# Reading a Nanobody Interface on Ribosomal Protein S15

## The surface being covered

The binder lies across a helical stretch of the target that is rich in arginine and glutamate, broken by small nonpolar patches. Around it sit the target's N-terminal strand-like segment and its C-terminal tail, both loops, which offer leucine, valine and tryptophan side chains. Charge and grease lie side by side here, so each binder position has to suit its own neighborhood.

The target is 30S ribosomal protein S15 from Planctomycetia, a protein that binds ribosomal RNA in the small subunit. The binder is a nanobody, a single antibody domain that makes contact mainly through three loops, CDR1, CDR2 and CDR3. All structures and binding outcomes here come from a computer model, not from experiments, and whether any of these designs really binds is unknown.

Target sequence: MTLWKPVRLRWCSQADVLTAFQIVGREIRNKCRRFDGEGLSQADASELAGRIREQRELVRQLIDSRDGRRVRHLLKLNRKLRRRLLELAEKNGLEGTVLRSK

Starting binder sequence: QVQLVESGGGSVQPGESLRLSCQASGRPLSAFSMAWYRQAPGKQRELVARIGSAGITGYGDSAWGRFTISRDNTRNTVYLQMTSLNVEDTAVYYCNGELVVDIRDDPTEDYWGRGTQVTVSS

This is the structural model for those sequences.
Amino acid sequence: MTLWKPVRLRWCSQADVLTAFQIVGREIRNKCRRFDGEGLSQADASELAGRIREQRELVRQLIDSRDGRRVRHLLKLNRKLRRRLLELAEKNGLEGTVLRSK
Amino acid sequence: QVQLVESGGGSVQPGESLRLSCQASGRPLSAFSMAWYRQAPGKQRELVARIGSAGITGYGDSAWGRFTISRDNTRNTVYLQMTSLNVEDTAVYYCNGELVVDIRDDPTEDYWGRGTQVTVSS
């Protein structure tokens, strides 16, 4: 699998990791709302799944801050978005695997 | 099937710049988290830079301030702009893509290019 080494990452395009988390979250919610009305394709579901994972990765930047309550809260918000996407996927006949069969 | 092909590598002198490209085929890049890794002889592969599907970028310490990762989803291409190159940047640079393949438990599939050689020498 992927060779992964611990490497400190700097977010050059973001002034604040928490702010980036909030922006990405708002974008995901907006897209879910739009797709709820328009329908969700497999391609859109895959893209949203990727964005939800990216948001979770931002929380990893905060783990080193040792703020466990904040981390748990942000992870809960992230899981809520994933649950929302799963509901949309089910509504649109995309249950389960998005890309596994490809 | 997904294929990643790097280009833009070569030999340059210290202080010069190079731009690496990674062209994807088989699937749109918009769903991928993309990254550049590098491996120098005798060293482990290390993360240089990454860019998520939402456009959030991150850089390793060796790249910070000198390299810029970007993506162009309409051309299905990811770039690594490298400036102020030095001898320690000599390595094979690899393009990597990760794709979430199941919404329920967030597994990913990894895709790797063959690599492009970057050599910095005076």

Residues are numbered sequentially along each chain shown, not by an antibody scheme. In the starting model, CDR2 residues S53, A54 and I56 sit around the target's V24, R51 and E54. In CDR3, E98 forms a salt bridge with the target's R53, V100 rests on A49 and R53, and I103 lies against L85 and L86. Each design below is compared with the current lead, the best design so far, which at first is the starting binder.

## Three loops around the helices

The first design carries S30I in CDR1, G58V in CDR2 and R104S in CDR3. This variant is predicted to bind the target worse, so the starting binder stays the lead. Before the change, S30 only grazes the target's E47, G58 skims L9, R10 and W11, and R104 lightly meets R82, L86 and T97. The model finds no reliable placement for the variant, so its new contacts cannot be read, and the three substitutions share the result.

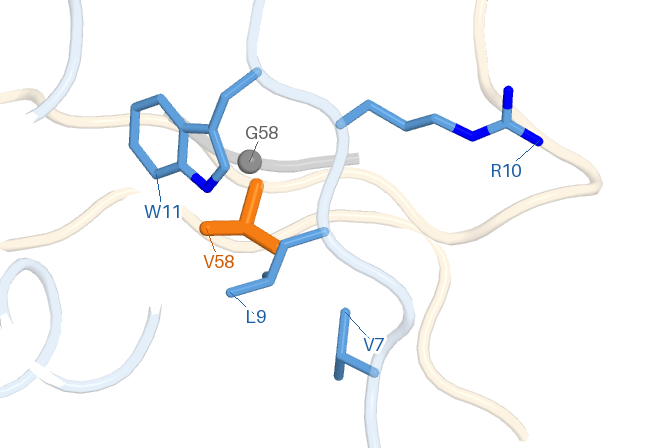
G58V in CDR2, with the old side chain gray, the new one orange, and the target's V7, L9, R10 and W11 in blue. Each close-up shows one of several predicted models, with close polar atoms joined by dashes; the text goes by what most predictions agree on, which may be fewer bonds.

The next design combines S53N and G58D in CDR2 with V100N in CDR3. In this variant, the bond with the target is predicted to be far weaker than in the current lead, which is kept. S53 starts with a side-chain hydrogen bond to the backbone of the target's R51 and a backbone hydrogen bond to E54, while V100 rests on A49 and R53. No dependable pose emerges for the variant. Polar asparagine is probably a poor replacement for valine beside A49, but the trio does not isolate that effect.

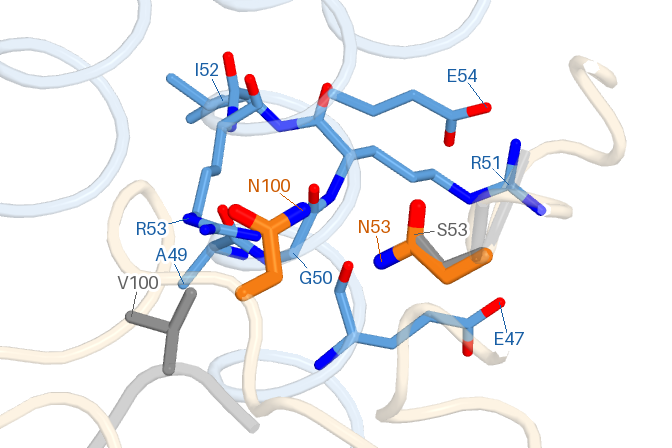
S53N and V100N, laid onto the earlier design's pose, near the target's E47, A49, G50, R51, I52, R53 and E54.

## The stem and center of CDR3

P107V changes one residue late in CDR3. Its target affinity is predicted to be higher than the current lead's, and V107 is carried forward. P107 only brushes the target's R100, and V107 has no lasting contact at all. The visible gains are next door: D106 now forms a salt bridge with the target's R53, and I103 reaches R82. The benefit therefore seems indirect, with D106's negative charge meeting a positive one.

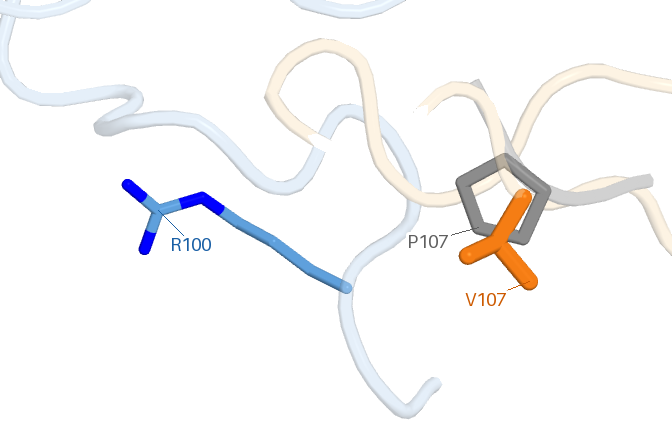
P107V in CDR3, near the target's R100.

V100G returns to the middle of CDR3, this time alone. Affinity for the target after this substitution is predicted to be greatly reduced, and V100 stays. In the lead, the valine lies against the target's A49 and R53. Glycine has no side chain to fill that space, which is the likely reason for the loss, although the model offers no trustworthy pose to confirm it.

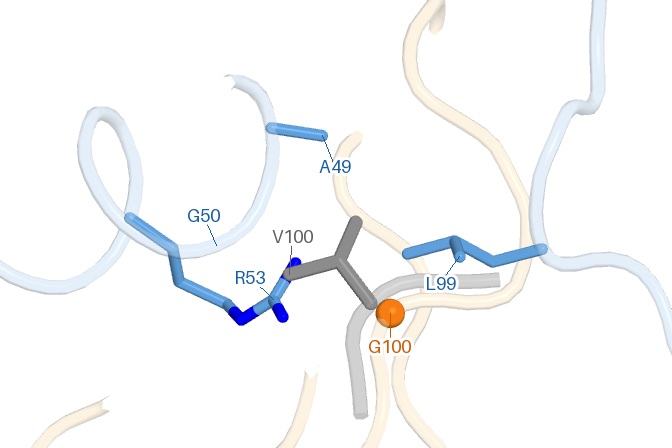
V100G in CDR3, near the target's A49, G50, R53 and L99.

Another CDR3 design brings together E98P, D102L and D106R. This mutant is expected to bind the target far less avidly than the current lead, so none of the three is kept. E98 forms a salt bridge with the target's R53, though it also sits near the like-charged E57. D106 bridges both R53 and R56, and D102 has only light contact with G96 and T97. The variant's pose is too uncertain to read. Turning D106 into arginine sets positive charge against positive charge, a plausible contributor within an unresolved trio.

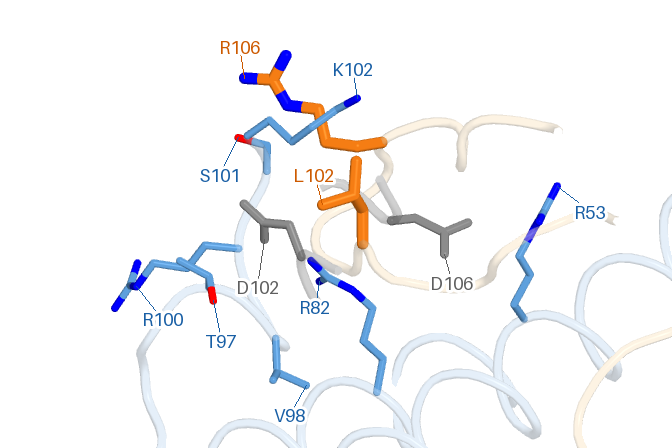
D102L and D106R in CDR3, near the target's R53, R82, T97, V98, R100, S101 and K102.

## The CDR2 arginine and its neighbors

R50L replaces a charged residue at the start of CDR2. Binding-wise, this variant is predicted to be badly impaired, and R50 remains. In the lead, R50 forms a salt bridge with the target's E57. Leucine is nonpolar and cannot replace that charge pairing, which fits the large drop. The new side chain's own contacts cannot be judged, because the variant has no confident placement.

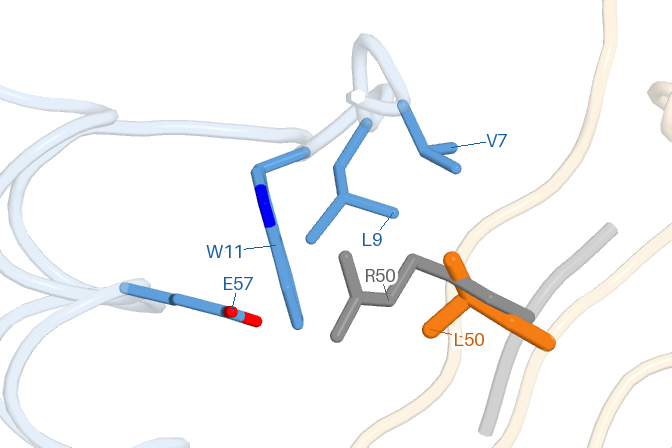
R50L in CDR2, near the target's V7, L9, W11 and E57.

The next design joins G52N and G58F in CDR2 with Y111L in CDR3. It is predicted to bind the target worse than the lead, which is unchanged. The glycines begin with only faint contacts. Afterwards, N52 hydrogen-bonds to the target's E54 and F58 spreads over L9, W11, A20, E54 and L58, while position 111 stays clear of the target in both versions. The whole pose shifts, however, and S53 loses its hydrogen bond to the backbone of R51, while A31 leaves S46. The new contacts may come at the cost of established ones.

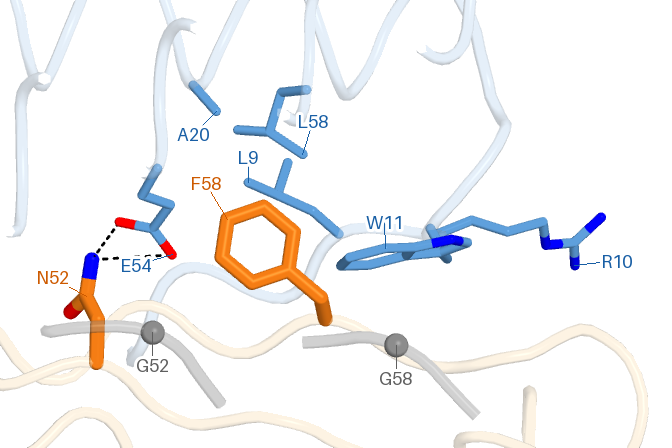
G52N and G58F in CDR2, near the target's L9, R10, W11, A20, E54 and L58.

S53I, I56K and G58F all fall within CDR2. In this variant, the bond with the target is predicted to be weaker than in the current lead, so all three are dropped. I53 rests on the target's E47, G50, R51 and E54, but the side-chain hydrogen bonds S53 made to E54 and the backbone of R51 are gone. K56 keeps L58 and loses E54, and F58 merely brushes Q61. Elsewhere, Y59 gives up its backbone pairing with R10. Lysine's charge is likely a poor match for nonpolar L58, though the result belongs to the group.

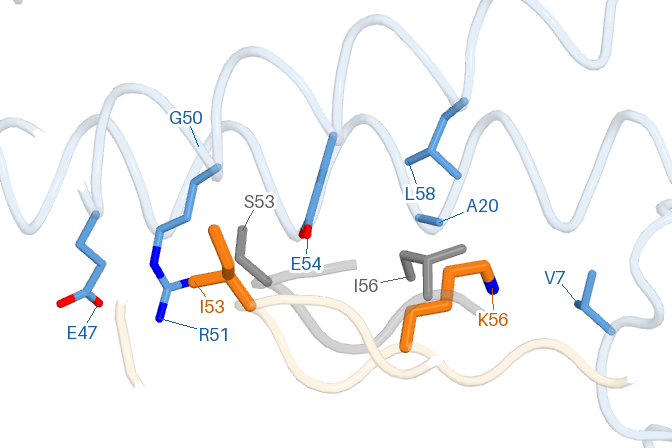
S53I and I56K in CDR2, near the target's V7, A20, E47, G50, R51, E54 and L58.

## The acid facing two arginines

D106A isolates one of the CDR3 positions seen earlier. Target affinity is predicted to be lower than the current lead's, and D106 is retained. The aspartate bridges the target's R53 and R56, while alanine touches nothing lasting. V100 gains a backbone hydrogen bond to S46 but no longer rests on R53. Removing a negative charge that faces two positive ones is a sufficient explanation, and it also fits the earlier arginine version.

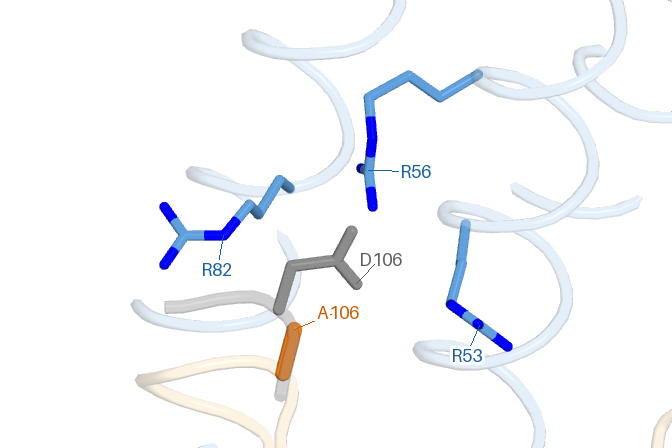
D106A in CDR3, near the target's R53, R56 and R82.

## A54 and the nonpolar stretch of CDR3

A54Q in CDR2 is combined here with V101Y and I103F in CDR3. Affinity for the target is predicted to be greatly reduced, and the lead stands. Q54 still rests on the target's V24 and R51 and adds a hydrogen bond to E27, but the backbone bond to E54 disappears. Y101 moves from L99 to T97 and R100. F103 leaves R82, L85 and V98 for a new set that includes A45, L94 and G96. The contacts are plentiful, so they do not explain the size of the loss. The larger side chains may fit poorly, but none is tested alone.

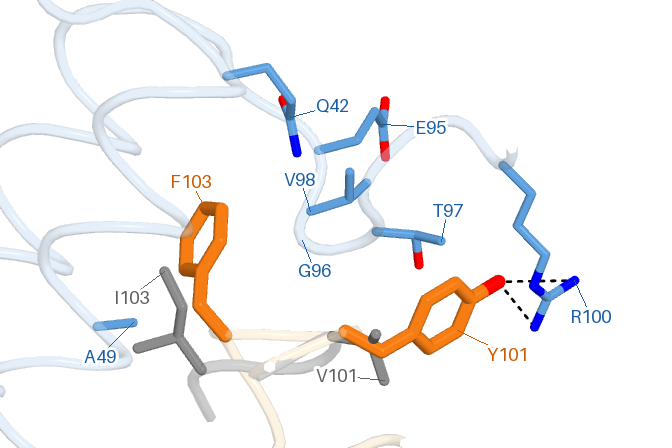
V101Y and I103F in CDR3, near the target's Q42, A49, E95, G96, T97, V98 and R100.

A54I then tests position 54 by itself. This mutant is expected to bind the target less avidly than the current lead, so alanine stays. I54 still sits on the target's V24 and R51 but loses the backbone hydrogen bond to E54. L47 also leaves L9, and Y59 loses its pairing with R10. A side chain bulkier than alanine probably crowds this spot.

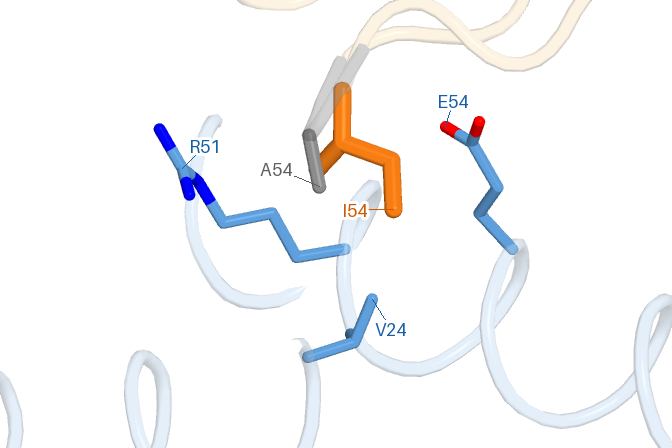
A54I in CDR2, near the target's V24, R51 and E54.

R27N in CDR1, Y59F in CDR2 and V100L in CDR3 make up the next design. Binding-wise, the variant is predicted to be impaired, and none is carried forward. R27's slight contact with the target's S46 and L99 vanishes. F59 loses the backbone pairing with R10, and L100 keeps valine's partners, A49 and R53. The preserved contacts at position 100 suggest that leucine is tolerated there, but the group cannot show which substitution does the damage.

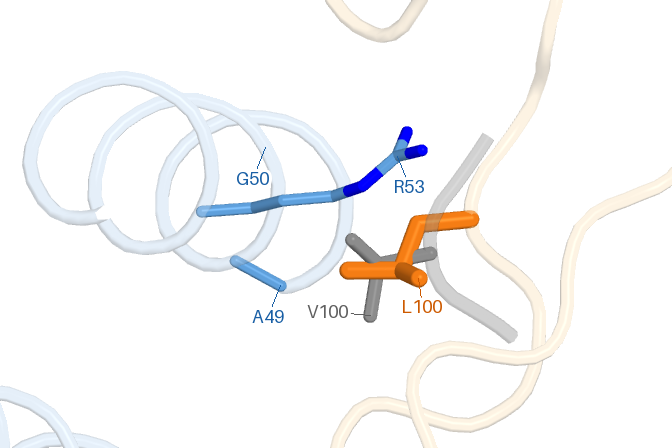
V100L in CDR3, near the target's A49, G50 and R53.

## CDR1 beside E47, and the CDR2 face

A31L in CDR1, T57H in CDR2 and L99R in CDR3 form another trio. The variant is predicted to bind the target worse, leaving the lead as it was. A31 rests on the target's S46 and E47, whereas L31 reaches A43 and E47. H57 only brushes W11, as T57 did, and R99 grazes the same S46 and L99 of the target as before. Meanwhile, the binder's R50 ends up close to the like-charged R53. Arginine at position 99 may suit the target's nonpolar L99 poorly, but that effect is not isolated.

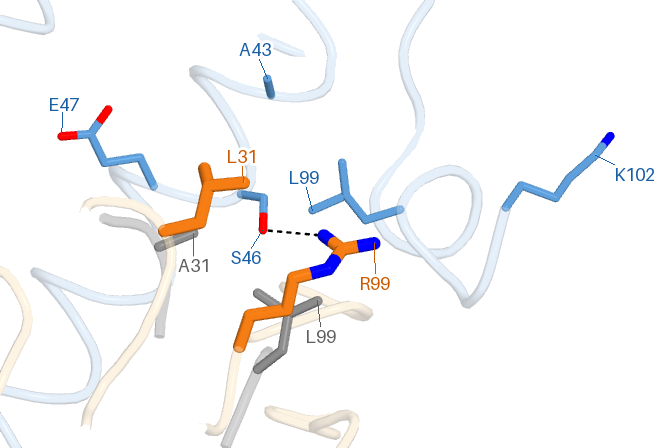
A31L and L99R, near the target's A43, S46, E47, L99 and K102.

S53T, I56V and T57A sit close together in CDR2. In this variant, the bond with the target is predicted to be weaker than in the current lead, so they are set aside. T53 keeps only the backbone hydrogen bond to the target's E54. V56 has slight contact with V24, E54 and L58, and A57 moves from grazing W11 to grazing R10. A31 also leaves S46. The thinner contacts fit the result, but do not identify a culprit.

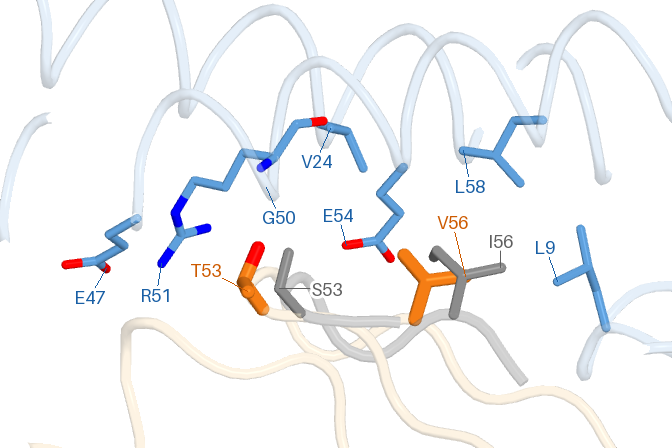
S53T and I56V in CDR2, near the target's L9, V24, E47, G50, R51, E54 and L58.

The next design keeps S53T and I56V from that trio but pairs them with A31L instead of T57A. Its target affinity is predicted to be far higher than the current lead's, and all three substitutions are carried forward. L31 rests on the target's A43 and E47. T53 now covers E47, G50 and R51, and V56 lies against W11, E54 and L58; both keep backbone hydrogen bonds to E54. R27 gains a hydrogen bond to the backbone of R100, although E98 loses its salt bridge with R53. Leucine's larger nonpolar surface may help beside A43, but A31L also appeared in a weaker design, so only the combination earns credit.

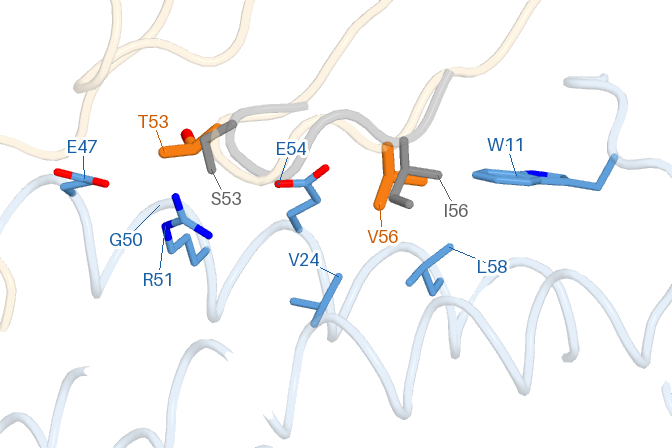
S53T and I56V in CDR2, here alongside A31L, near the target's W11, V24, E47, G50, R51, E54 and L58.

## The CDR2 turn and the framework side

L29V in CDR1, T57P in CDR2 and D105R in CDR3 are introduced together. Affinity for the target is predicted to be improved, and all three join the lead. Position 29 has no lasting contact before or after. P57 gains a backbone hydrogen bond to the target's W11, where T57 had no steady partner. R105 grazes R82 just as D105 did, despite now sharing its charge. E98 regains its salt bridge with R53, a favorable pairing of opposite charges, but the contacts do not separate the three contributions.

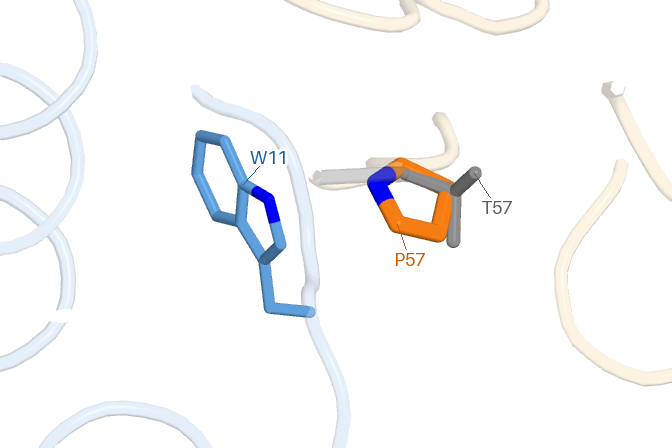
T57P in CDR2, near the target's W11.

A54G revisits position 54 with the smallest residue. The mutant is expected to bind the target just as the current lead does, so alanine is kept. Glycine gives up contact with the target's V24 and R51 but holds the backbone hydrogen bond to E54. T53 and P57 each lose a backbone bond, while G55 and V101 each gain one. These exchanges may roughly balance, and they suggest that alanine's small side chain contributes little.

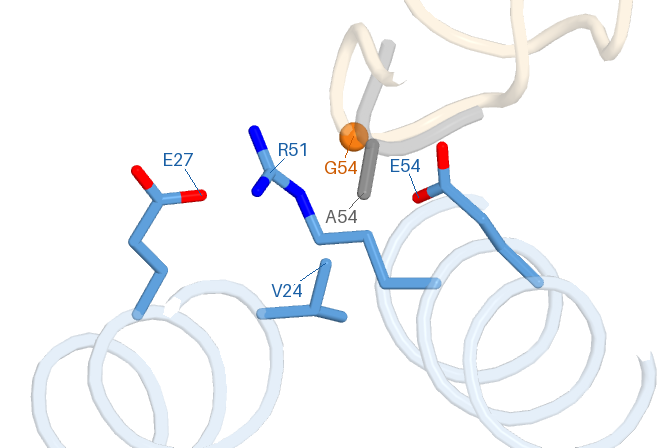
A54G in CDR2, near the target's V24, E27, R51 and E54.

G58F returns in CDR2, now with V107I and E109V in CDR3. Binding-wise, this variant is predicted to be unchanged, and the lead is not replaced. F58 spreads over the target's V7, L9, E57, L58 and Q61, far more than glycine's light touch. I107, like V107, lacks a steady partner. V109 still rests on S101 but loses E109's hydrogen bond to it, and Y59 loses its backbone pairing with R10. Gains and losses may offset each other.

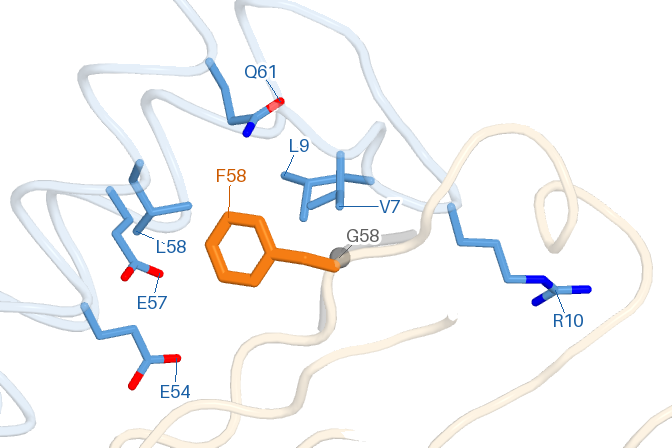
G58F in CDR2, near the target's V7, L9, R10, E54, E57, L58 and Q61.

## What this target wants from a binder

The overall best design is the lead that carries L29V, A31L, S53T, I56V, T57P, D105R and P107V. It is predicted to bind far better than the starting binder, with a confidently modelled interface.

Final binder sequence: QVQLVESGGGSVQPGESLRLSCQASGRPVSLFSMAWYRQAPGKQRELVARIGTAGVPGYGDSAWGRFTISRDNTRNTVYLQMTSLNVEDTAVYYCNGELVVDIRRDVTEDYWGRGTQVTVSS

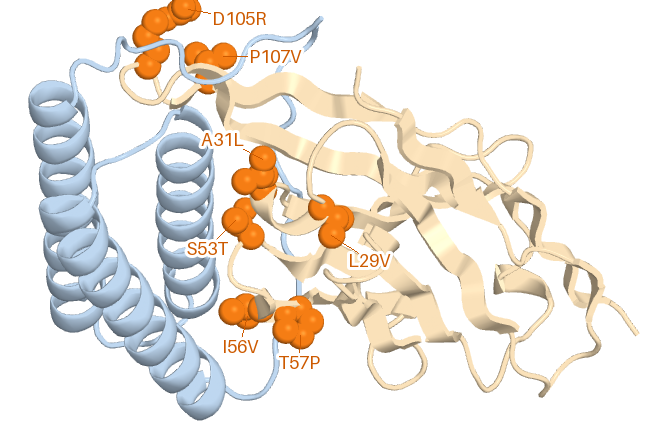
The whole final complex, with the target pale blue, the binder pale orange, and the side chains that differ from the start shown as orange spheres.

The predictions favor charge pairing where the target is charged. Position 106 should stay acidic to face the target's R53 and R56, since alanine alone weakens the modelled binding. E98 offers a second acid for R53, although its replacement was tested only in company. Position 50 should stay arginine, because leucine alone costs a great deal.

Between these charges, the predictions favor nonpolar side chains of modest size. Position 100 needs one beside A49: glycine alone is much worse, asparagine appears in a failing group, and leucine brings no demonstrated gain over valine. I103 is also best left alone, though phenylalanine there was never isolated. Position 54 should stay small, with alanine and glycine about equal and isoleucine worse.

In CDR1 and CDR2, L31, T53 and V56 are favored as a set, because parts of that set also occur in weaker designs. P57 is favored together with V29 and R105, with individual credit unresolved. V107 helps by itself without steadily touching the target, a reminder that a useful residue need not be a contact residue.

What to avoid is reversing or removing the charges that face the target's arginines and E57, emptying position 100, and crowding position 54. Filling position 58 with phenylalanine adds contacts but no predicted gain in any combination tried, so new contact is worth having only if the established contacts survive it.